User: The target is the iron-sulfur cluster assembly protein CyaY from Alphaproteobacteria.

Target sequence: MTIDESGFETLAEQWLERLSRALEAASDDIDVELLGGVLTAELEDGRTFVLNKHAPLRQLWLSSPLSGASHFDHAEGSWRSTRGGRDLASTLVEDFARAGIVLDLER

Starting minibinder: SEEEQRILFYQLFNILFFLVANAFGDDELHKKYIKEYKKFFSEEDLKELAKKVAKNTGKATPEEAYEFLMSIQ

Here is the predicted structure of the unmutated complex.
């Protein structure tokens, strides 16, 4: 089931806000900013995760310093990879774990 | 307003950062968008972006990242 543009904006912003809170709870050493539909999470060594809304395609776009570029659309209650890879939550949990940060997105 | 300009700069800078960091391979879609987004930034901002890309990817020096960015026409 696909979402319309208004639904996309709502679900994307809610997800970004949840991620921002989870990152702040997970570590005092991550510089997290959410502004204008773009979330950045800068690690202590200066490497940065970027997750942004891409409204023309109703997608979230992730740049991970560990796994690279991923694009996600919303289907069946989750943000899933457009290329059949890991979903958004799994990508972030696993990548941050490789950076030594336990990210809890179940709250 | 100044707040609106700050938000727009932040959005565009980080979208461009995403595109450049992920286009060091042969992703033609990312290169197309890099061409479109980089025109909104000064040379100084593009140099700063290149430094961040080099740090984030580990694949290039800041100078090499800047040359890549500027090669997209």
């Amino acid at each position: 089931m696909t979402i319309d543009e208004s639904g996309f904006e709502t679900l994307a912003e809610q997800w970004l806000e949840r991620l921002s809170r989870a990152l702040e709870a997970a570590s005092d050493d991550i510089d997290v900013e959410l502004l204008g539909g773009v979330l950045t999470a800068e690690l202590e060594d200066g490497r940065t995760f970027v997750l942004n809304k891409h409204a023309p395609l109703r997608q979230l776009w992730l740049s991970s310093p560990l796994s690279g570029a991923s694009h996600f659309d919303h289907a069946e209650g989750s943000w899933r990879s457009t290329r059949g890879g890991r979903d958004l939550a799994s990508t972030l949990v696993e990548d941050f774990a490789r950076a030594g940060i336990v990210l809890d997105l179940e709250r | 307003s100044e707040e609106e300009q700050r938000i727009l700069f932040y959005q565009l800078f980080n979208i461009l950062f995403f595109l450049v960091a992920n286009a060091f391979g042969d992703d033609e879609l990312h290169k197309k968008y890099i061409k479109e987004y980089k025109k909104f930034f000064s040379e100084e901002d593009l140099k700063e972006l290149a430094k961040k890309v080099a740090k984030n990817t580990g694949k290039a020096t800041p100078e090499e990242a800047y040359e890549f960015l500027m090669s997209i026409q």

All structures and binding outcomes here are computed, not measured.

The first candidate carries I7N and H30M. Binder I7 rests on target L35, while H30, in a loop, grazes target A69 and H71. Is this version a better binder than the starting design?

Reply: No, it is predicted to be poorer, so the starting design remains the current lead. No reliable bound structure emerges. A polar asparagine may suit target L35 less well than isoleucine, but either mutation could be responsible.

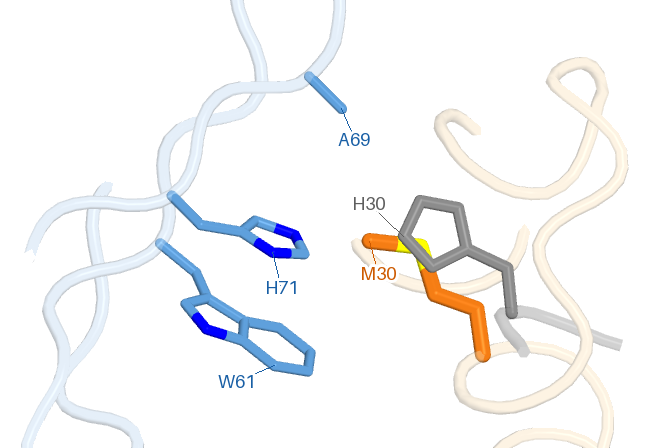
H30M beside target W61, A69 and H71, with the old side chain gray, the new one orange and target residues blue. Only one of the repeated predictions is pictured each time, with dashes for its possible hydrogen bonds; only those that persist from model to model count as bonds in the text.

User: In helix 1, binder I7, N14 and F17 touch target L35, V38 and V50, respectively. Does binding get worse or better with I7V, N14Y and F17L?

Reply: Most likely neither: predicted binding is about level, and the lead stays. V7 still meets target L35, Y14 lies against target T40 and V50, and L17 hardly reaches V50. The larger residue at 14 may offset the smaller one at 17.

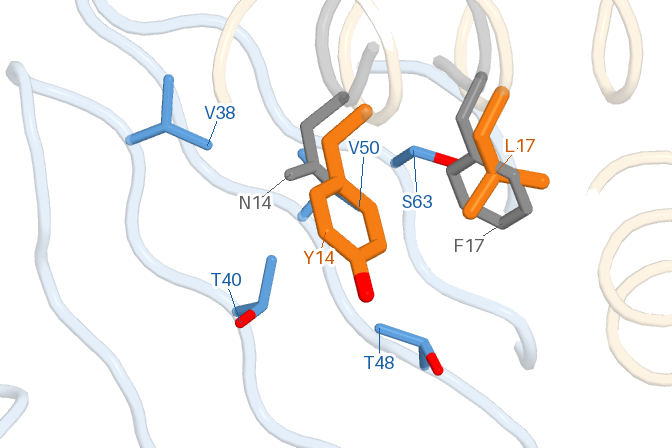
N14Y and F17L with target V38, T40, T48, V50 and S63.

User: Binder E28, in a loop, and E67, in helix 4, have no lasting target contact. How would E28D with E67K change the interaction?

Reply: It is predicted to strengthen it, making this the current lead. Neither new residue holds onto the target, but binder L29 and H30 now settle against target W61. The shorter aspartate may reposition the loop, though its effect cannot be separated from that of E67K.

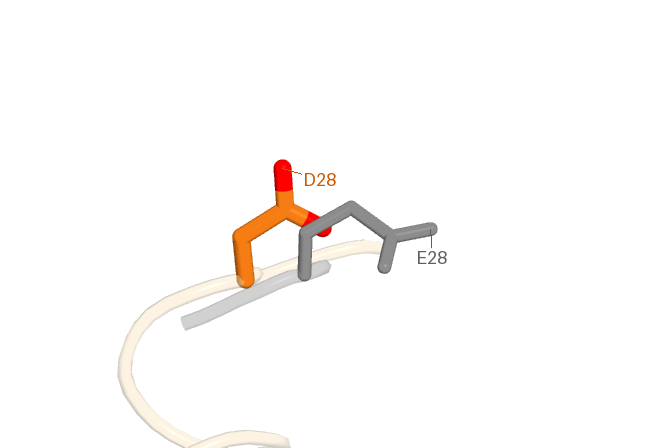
E28D, with no target residue near enough to be drawn.

User: Binder Q11 touches target G36 and V38 and hydrogen-bonds to the G36 backbone. Binder N22 bonds to target S63 and the A69 backbone. Tell me whether Q11W with N22F affects binding.

Reply: It seems to: predicted binding weakens, and the lead is unchanged. The candidate cannot be placed with confidence. Both mutations replace helix 1 amides with bulky rings, which plausibly costs hydrogen bonds and crowds the target backbone.

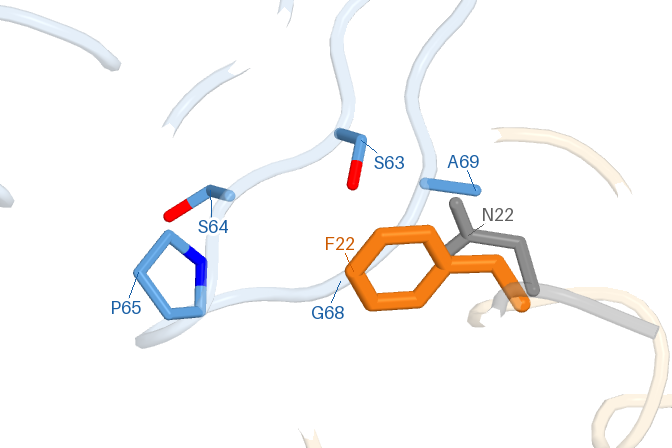
N22F with target S63, S64, P65, G68 and A69.

User: In helix 3, binder L49 has no stable target contact and K55 leans on target G46. Is the L49V, K55I version a better binder than the current lead?

Reply: No, they are predicted to be on par, so neither mutation is kept. I55 touches target G46 and R47, and gains elsewhere include a hydrogen bond from binder K52 to target T48. However, binder I15 leaves target N52, and binder L19 and H30 leave target W61, so the changes may cancel.

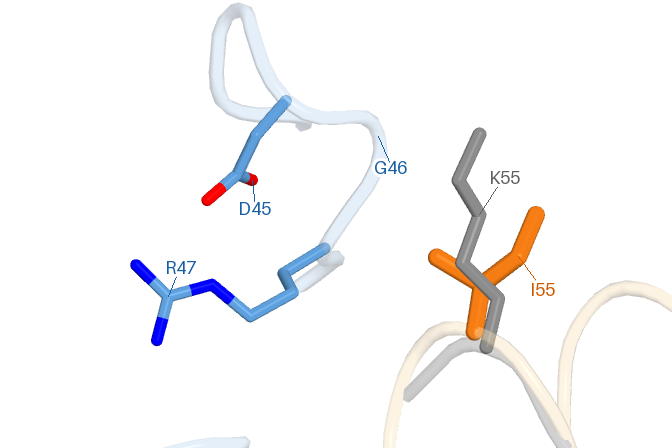
K55I beside target D45, G46 and R47.

User: Binder Q11 and N56 hydrogen-bond to the target backbone at G36 and T48, respectively. Does binding get worse or better with Q11N and N56Q?

Reply: Much worse, by prediction, and the lead stands. There is no trustworthy model of this complex. Both amides survive, but one side chain shortens and the other lengthens, suggesting that at least one backbone bond depends on exact reach.

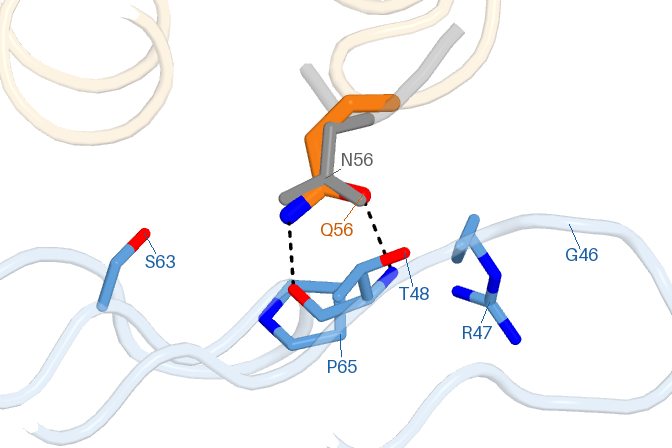
N56Q with target G46, R47, T48, S63 and P65.

User: Binder Q11 bonds to target G36, loop residue L29 rests on target W61, and binder K52 brushes target T48. How would Q11I, L29Y and K52L change the interaction?

Reply: They are expected to weaken it greatly and are dropped. The binding position is uncertain. Isoleucine's side chain cannot hydrogen-bond to target G36, which is one possible cause among the three mutations.

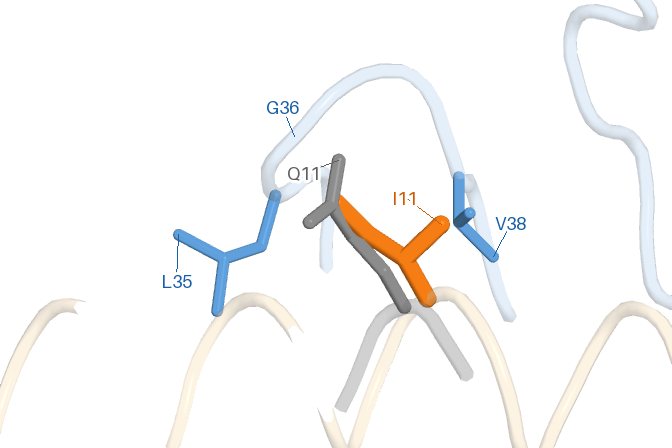
Q11I beside target L35, G36 and V38.

User: Binder Y10 lies across target E33, L35, V38 and T40, hydrogen-bonding to T40 and the E33 and V38 backbones. Binder N14 touches target V38 and T40. Tell me whether Y10I with N14E affects binding.

Reply: It seems to: computed binding weakens sharply, so the lead stays. No convincing arrangement is found. Isoleucine lacks tyrosine's polar tip, and glutamate brings negative charge toward a patch that includes acidic target E33. Either could hurt.

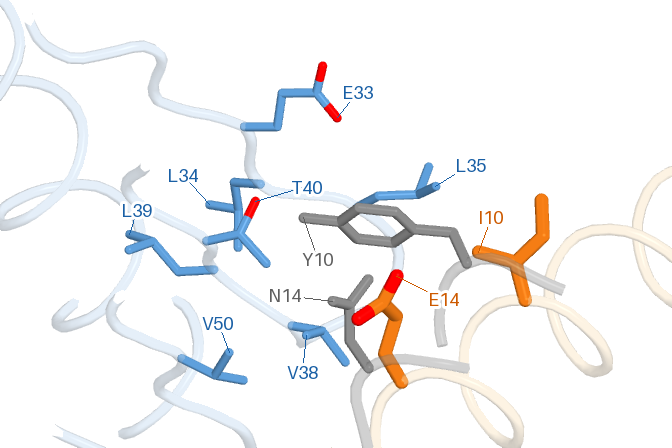
Y10I and N14E with target residues including E33, L35, V38 and T40.

User: Binder F18 sits against target W61, L62 and S63, and Y33, in helix 2, against target H54 and W61. Is the F18M, Y33F version a better binder than the current lead?

Reply: No, it is predicted to be poorer and is set aside. Both mutations alter the packing around target W61, but without a dependable structure, contacts cannot show which one matters.

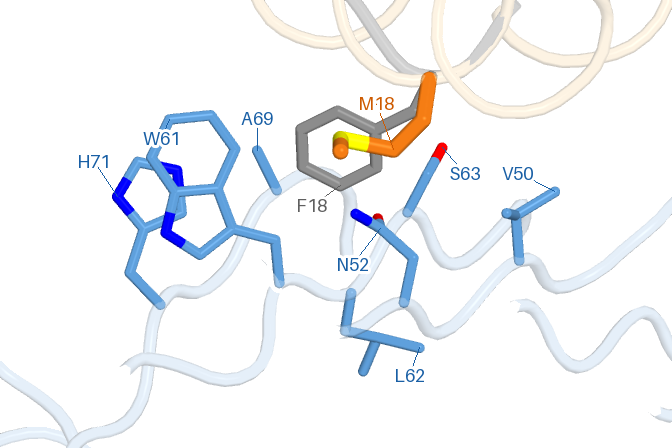
F18M with target residues including V50, N52, W61 and S63.

User: Binder Y10 hydrogen-bonds to target E33, V38 and T40, while binder L19 touches target W61. Does binding get worse or better with Y10F and L19E?

Reply: Worse, the prediction suggests, and the lead holds. F10 keeps the packing but loses the hydrogen bonds, and E19 scarcely meets target W61. Binder N22 also loses its bond to target S63, although binder R6 gains a salt bridge to target E33. The missing hydroxyl and a charge beside tryptophan may both contribute.

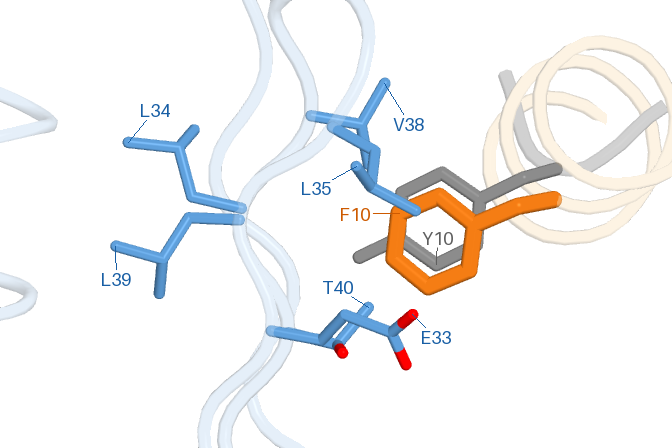
Y10F with target residues including E33, L35, V38 and T40.

User: Binder I7 and A21 only skim target G36 and S63, respectively. Binder H30 now touches target W61 and H71, hydrogen-bonding to the latter. How would I7M, A21E and H30F change the interaction?

Reply: They would weaken it severely, according to the prediction, so none is kept. The placement is unreliable. Phenylalanine cannot make histidine's hydrogen bond, and glutamate may fit poorly where alanine sits, but no single cause is isolated.

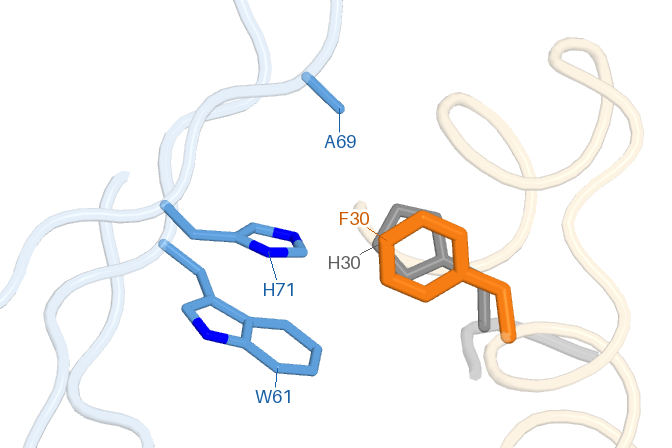
H30F, overlaid on the earlier design's pose, with target W61, A69 and H71.

User: Binder F18, L19 and L29 all contact target W61, with F18 also reaching target L62 and S63. Tell me whether F18M, L19Y and L29I affect binding.

Reply: They seem to: predicted binding improves, and this becomes the current lead. M18 spreads over target V50, N52, W61 and S63. Y19 lies against W61, which I29 only grazes. Flexible methionine beside an aromatic ring may fit this surface better. F18M also appears in the poorer candidate with Y33F, so its partners apparently matter.

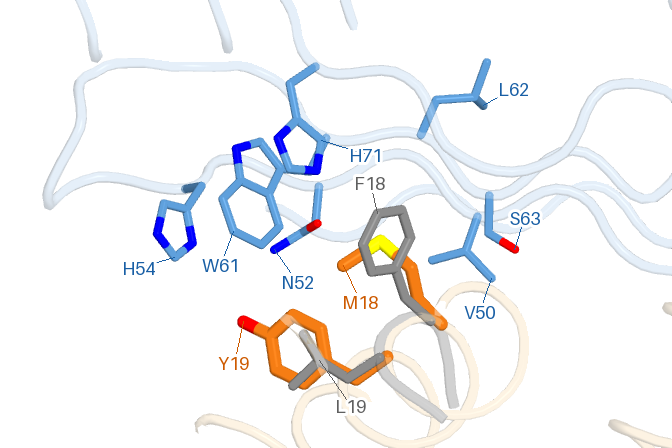
F18M and L19Y with target residues including V50, N52, H54 and W61.

User: Binder Q11 still bonds to the backbone of target G36, and binder F17 covers target T48 and V50. Is the Q11I, F17Y version a better binder than the current lead?

Reply: No, it is predicted to be far poorer and is discarded. I11 touches target L35 and G36 without the hydrogen bond. Y17 keeps target V50 and bonds to target S63, while binder N22 loses its own bond to that serine. The lost backbone bond, competition for S63, or both may explain the drop.

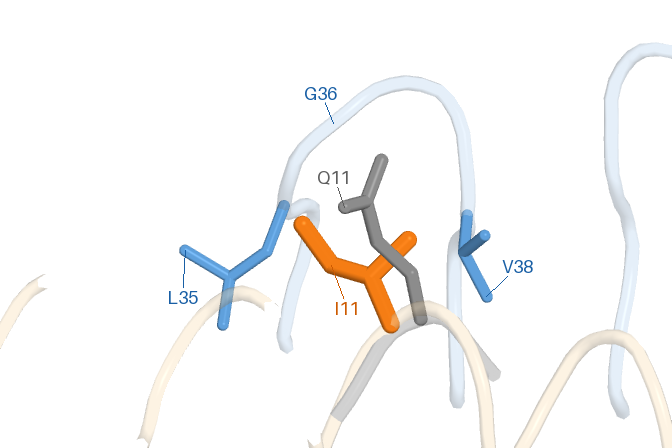
Q11I with target L35, G36 and V38.

User: Binder F17 rests on target T48 and V50, and A21, one turn along, lightly touches target S63. Does binding get worse or better with F17Y and A21M?

Reply: Far worse is the expectation, so the lead stays. No bound arrangement is well supported. F17Y is now shared by two large losses, hinting that its hydroxyl is unwelcome, though methionine could also crowd target S63.

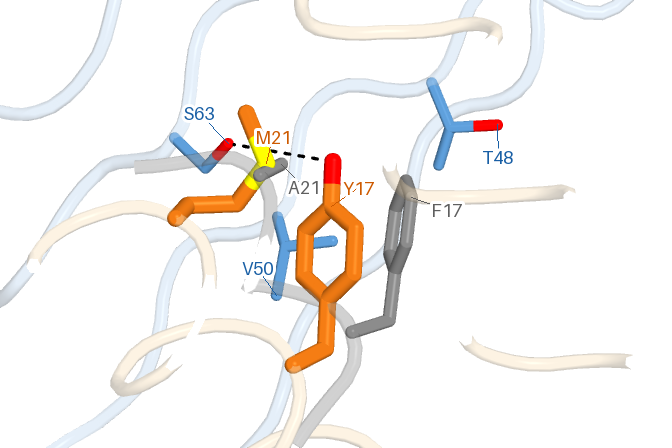
F17Y and A21M beside target T48, V50 and S63.

User: Binder Q5 makes no persistent target contact, while Y10 retains its packing and hydrogen bonds around target E33, V38 and T40. How would Q5E with Y10K change the interaction?

Reply: It is predicted to strengthen it, and both mutations join the current lead. K10 forms a salt bridge with target E33 and lies along target L35, while E5 stays off the interface. A charge pair plausibly replaces tyrosine's hydrogen bonds, as isoleucine and phenylalanine cannot. An indirect contribution from Q5E remains possible.

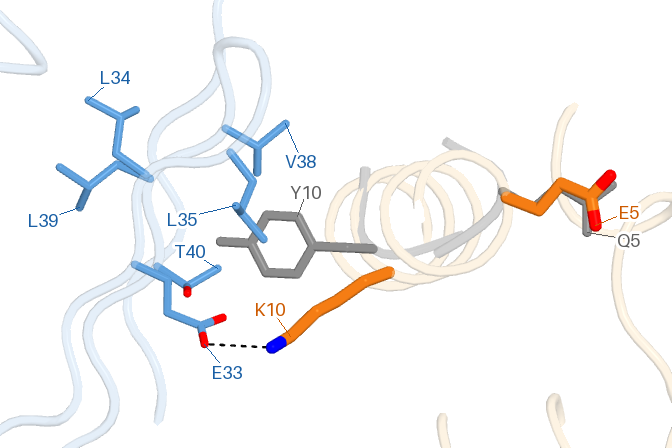
Y10K and Q5E with target residues including E33, L35, V38 and T40.

User: Binder F17 touches target T48 and V50, and binder A21 grazes target S63. Binder D27, in the loop, touches target A69 and forms a salt bridge with target R83. Tell me whether F17Y, A21G and D27Q affect binding.

Reply: They seem to: modelled binding falls steeply, and the lead is retained. The new contacts are too uncertain to read. F17Y is again suspect, but glycine can also loosen a helix, and glutamine removes the charge that pairs with target R83.

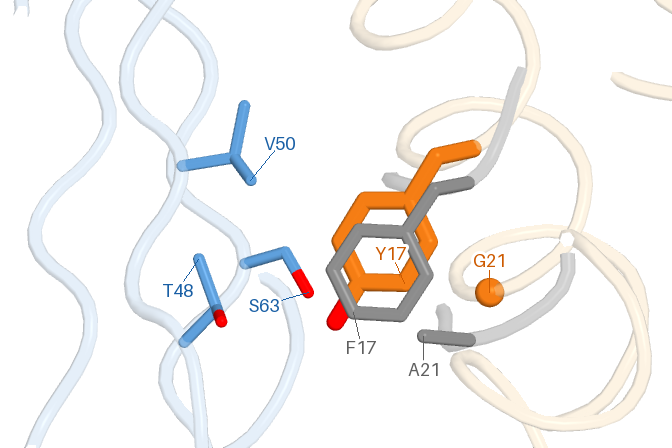
F17Y and A21G beside target T48, V50 and S63.

User: Binder K10 pairs with target E33, F17 meets target T48 and V50, and K55 touches target G46. Is the K10R, F17M, K55R version a better binder than the current lead?

Reply: No, it is predicted to be much poorer and is not adopted. Both arginines preserve the lysines' contacts, but M17 touches only target T48. Binder N22 and Y33 also lose hydrogen bonds to target L62 and H54, respectively. Uncovering target V50 is a plausible cause, though the arginines are not ruled out.

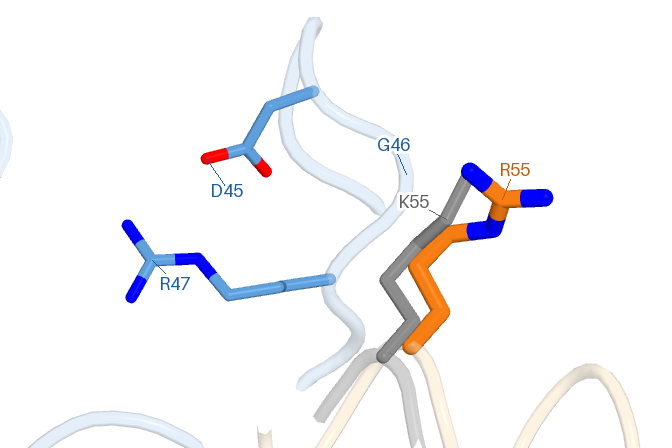
K55R beside target D45, G46 and R47.

User: Binder E2 and G25, in helix 1, and K32, in helix 2, have no consistent target contacts. Does binding get worse or better with E2S, G25M and K32E?

Reply: Better, according to the prediction, making this the current lead. M25 reaches target G68, while S2 and E32 remain out of contact. Binder D26 gains a hydrogen bond to the backbone of target A69, and binder Y19 one to target H54, although the salt bridge to target R83 disappears. Extending the interface at the end of helix 1 may help, but the three mutations share the credit.

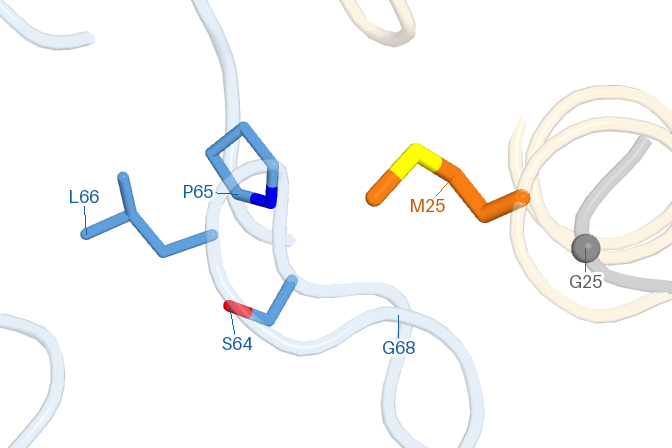
G25M with target S64, P65, L66 and G68.

User: Which design is best overall, and what does this target want from a binder?

Reply: The current lead is predicted to bind far better than the start, with a confidently modelled interface. It carries E2S, Q5E, Y10K, F18M, L19Y, G25M, E28D, L29I, K32E and E67K.

Final sequence: SSEEERILFKQLFNILFMYVANAFMDDDIHKEYIKEYKKFFSEEDLKELAKKVAKNTGKATPEEAYKFLMSIQ

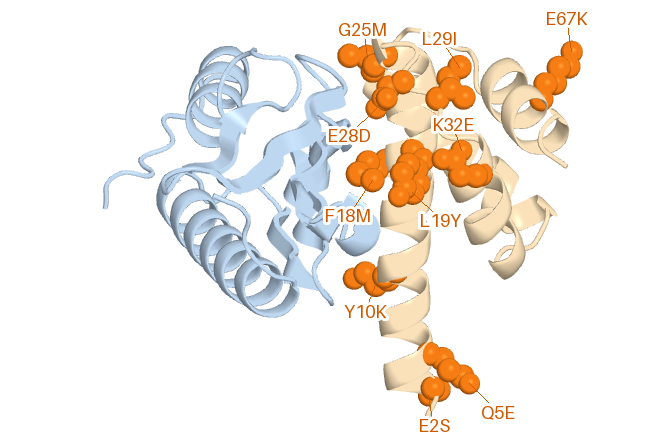
The whole final complex, with the target pale blue, the binder pale orange and side chains that differ from the start as orange spheres.

Helix 1 carries most of the interface. The predictions favor lysine at binder position 10 to pair with target E33, glutamine at 11 for the backbone of target G36, and phenylalanine at 17 over target V50. They also favor methionine at 18 and tyrosine at 19 around target W61, asparagine at 22 for target L62 and S63, and methionine at 25 with aspartate at 26 against target G68 and A69. Further support comes from binder D28, H30 and Y33 at target H71, W61 and H54, respectively, and from binder N56 at the backbone of target T48.

Because the mutations come in groups, these preferences are inferences. The predictions argue against purely hydrophobic residues at binder position 10, replacing the amides at 11, 22 or 56, tyrosine or methionine at 17, hydrophobic replacements for H30, and glutamate at 14, 19 or 21.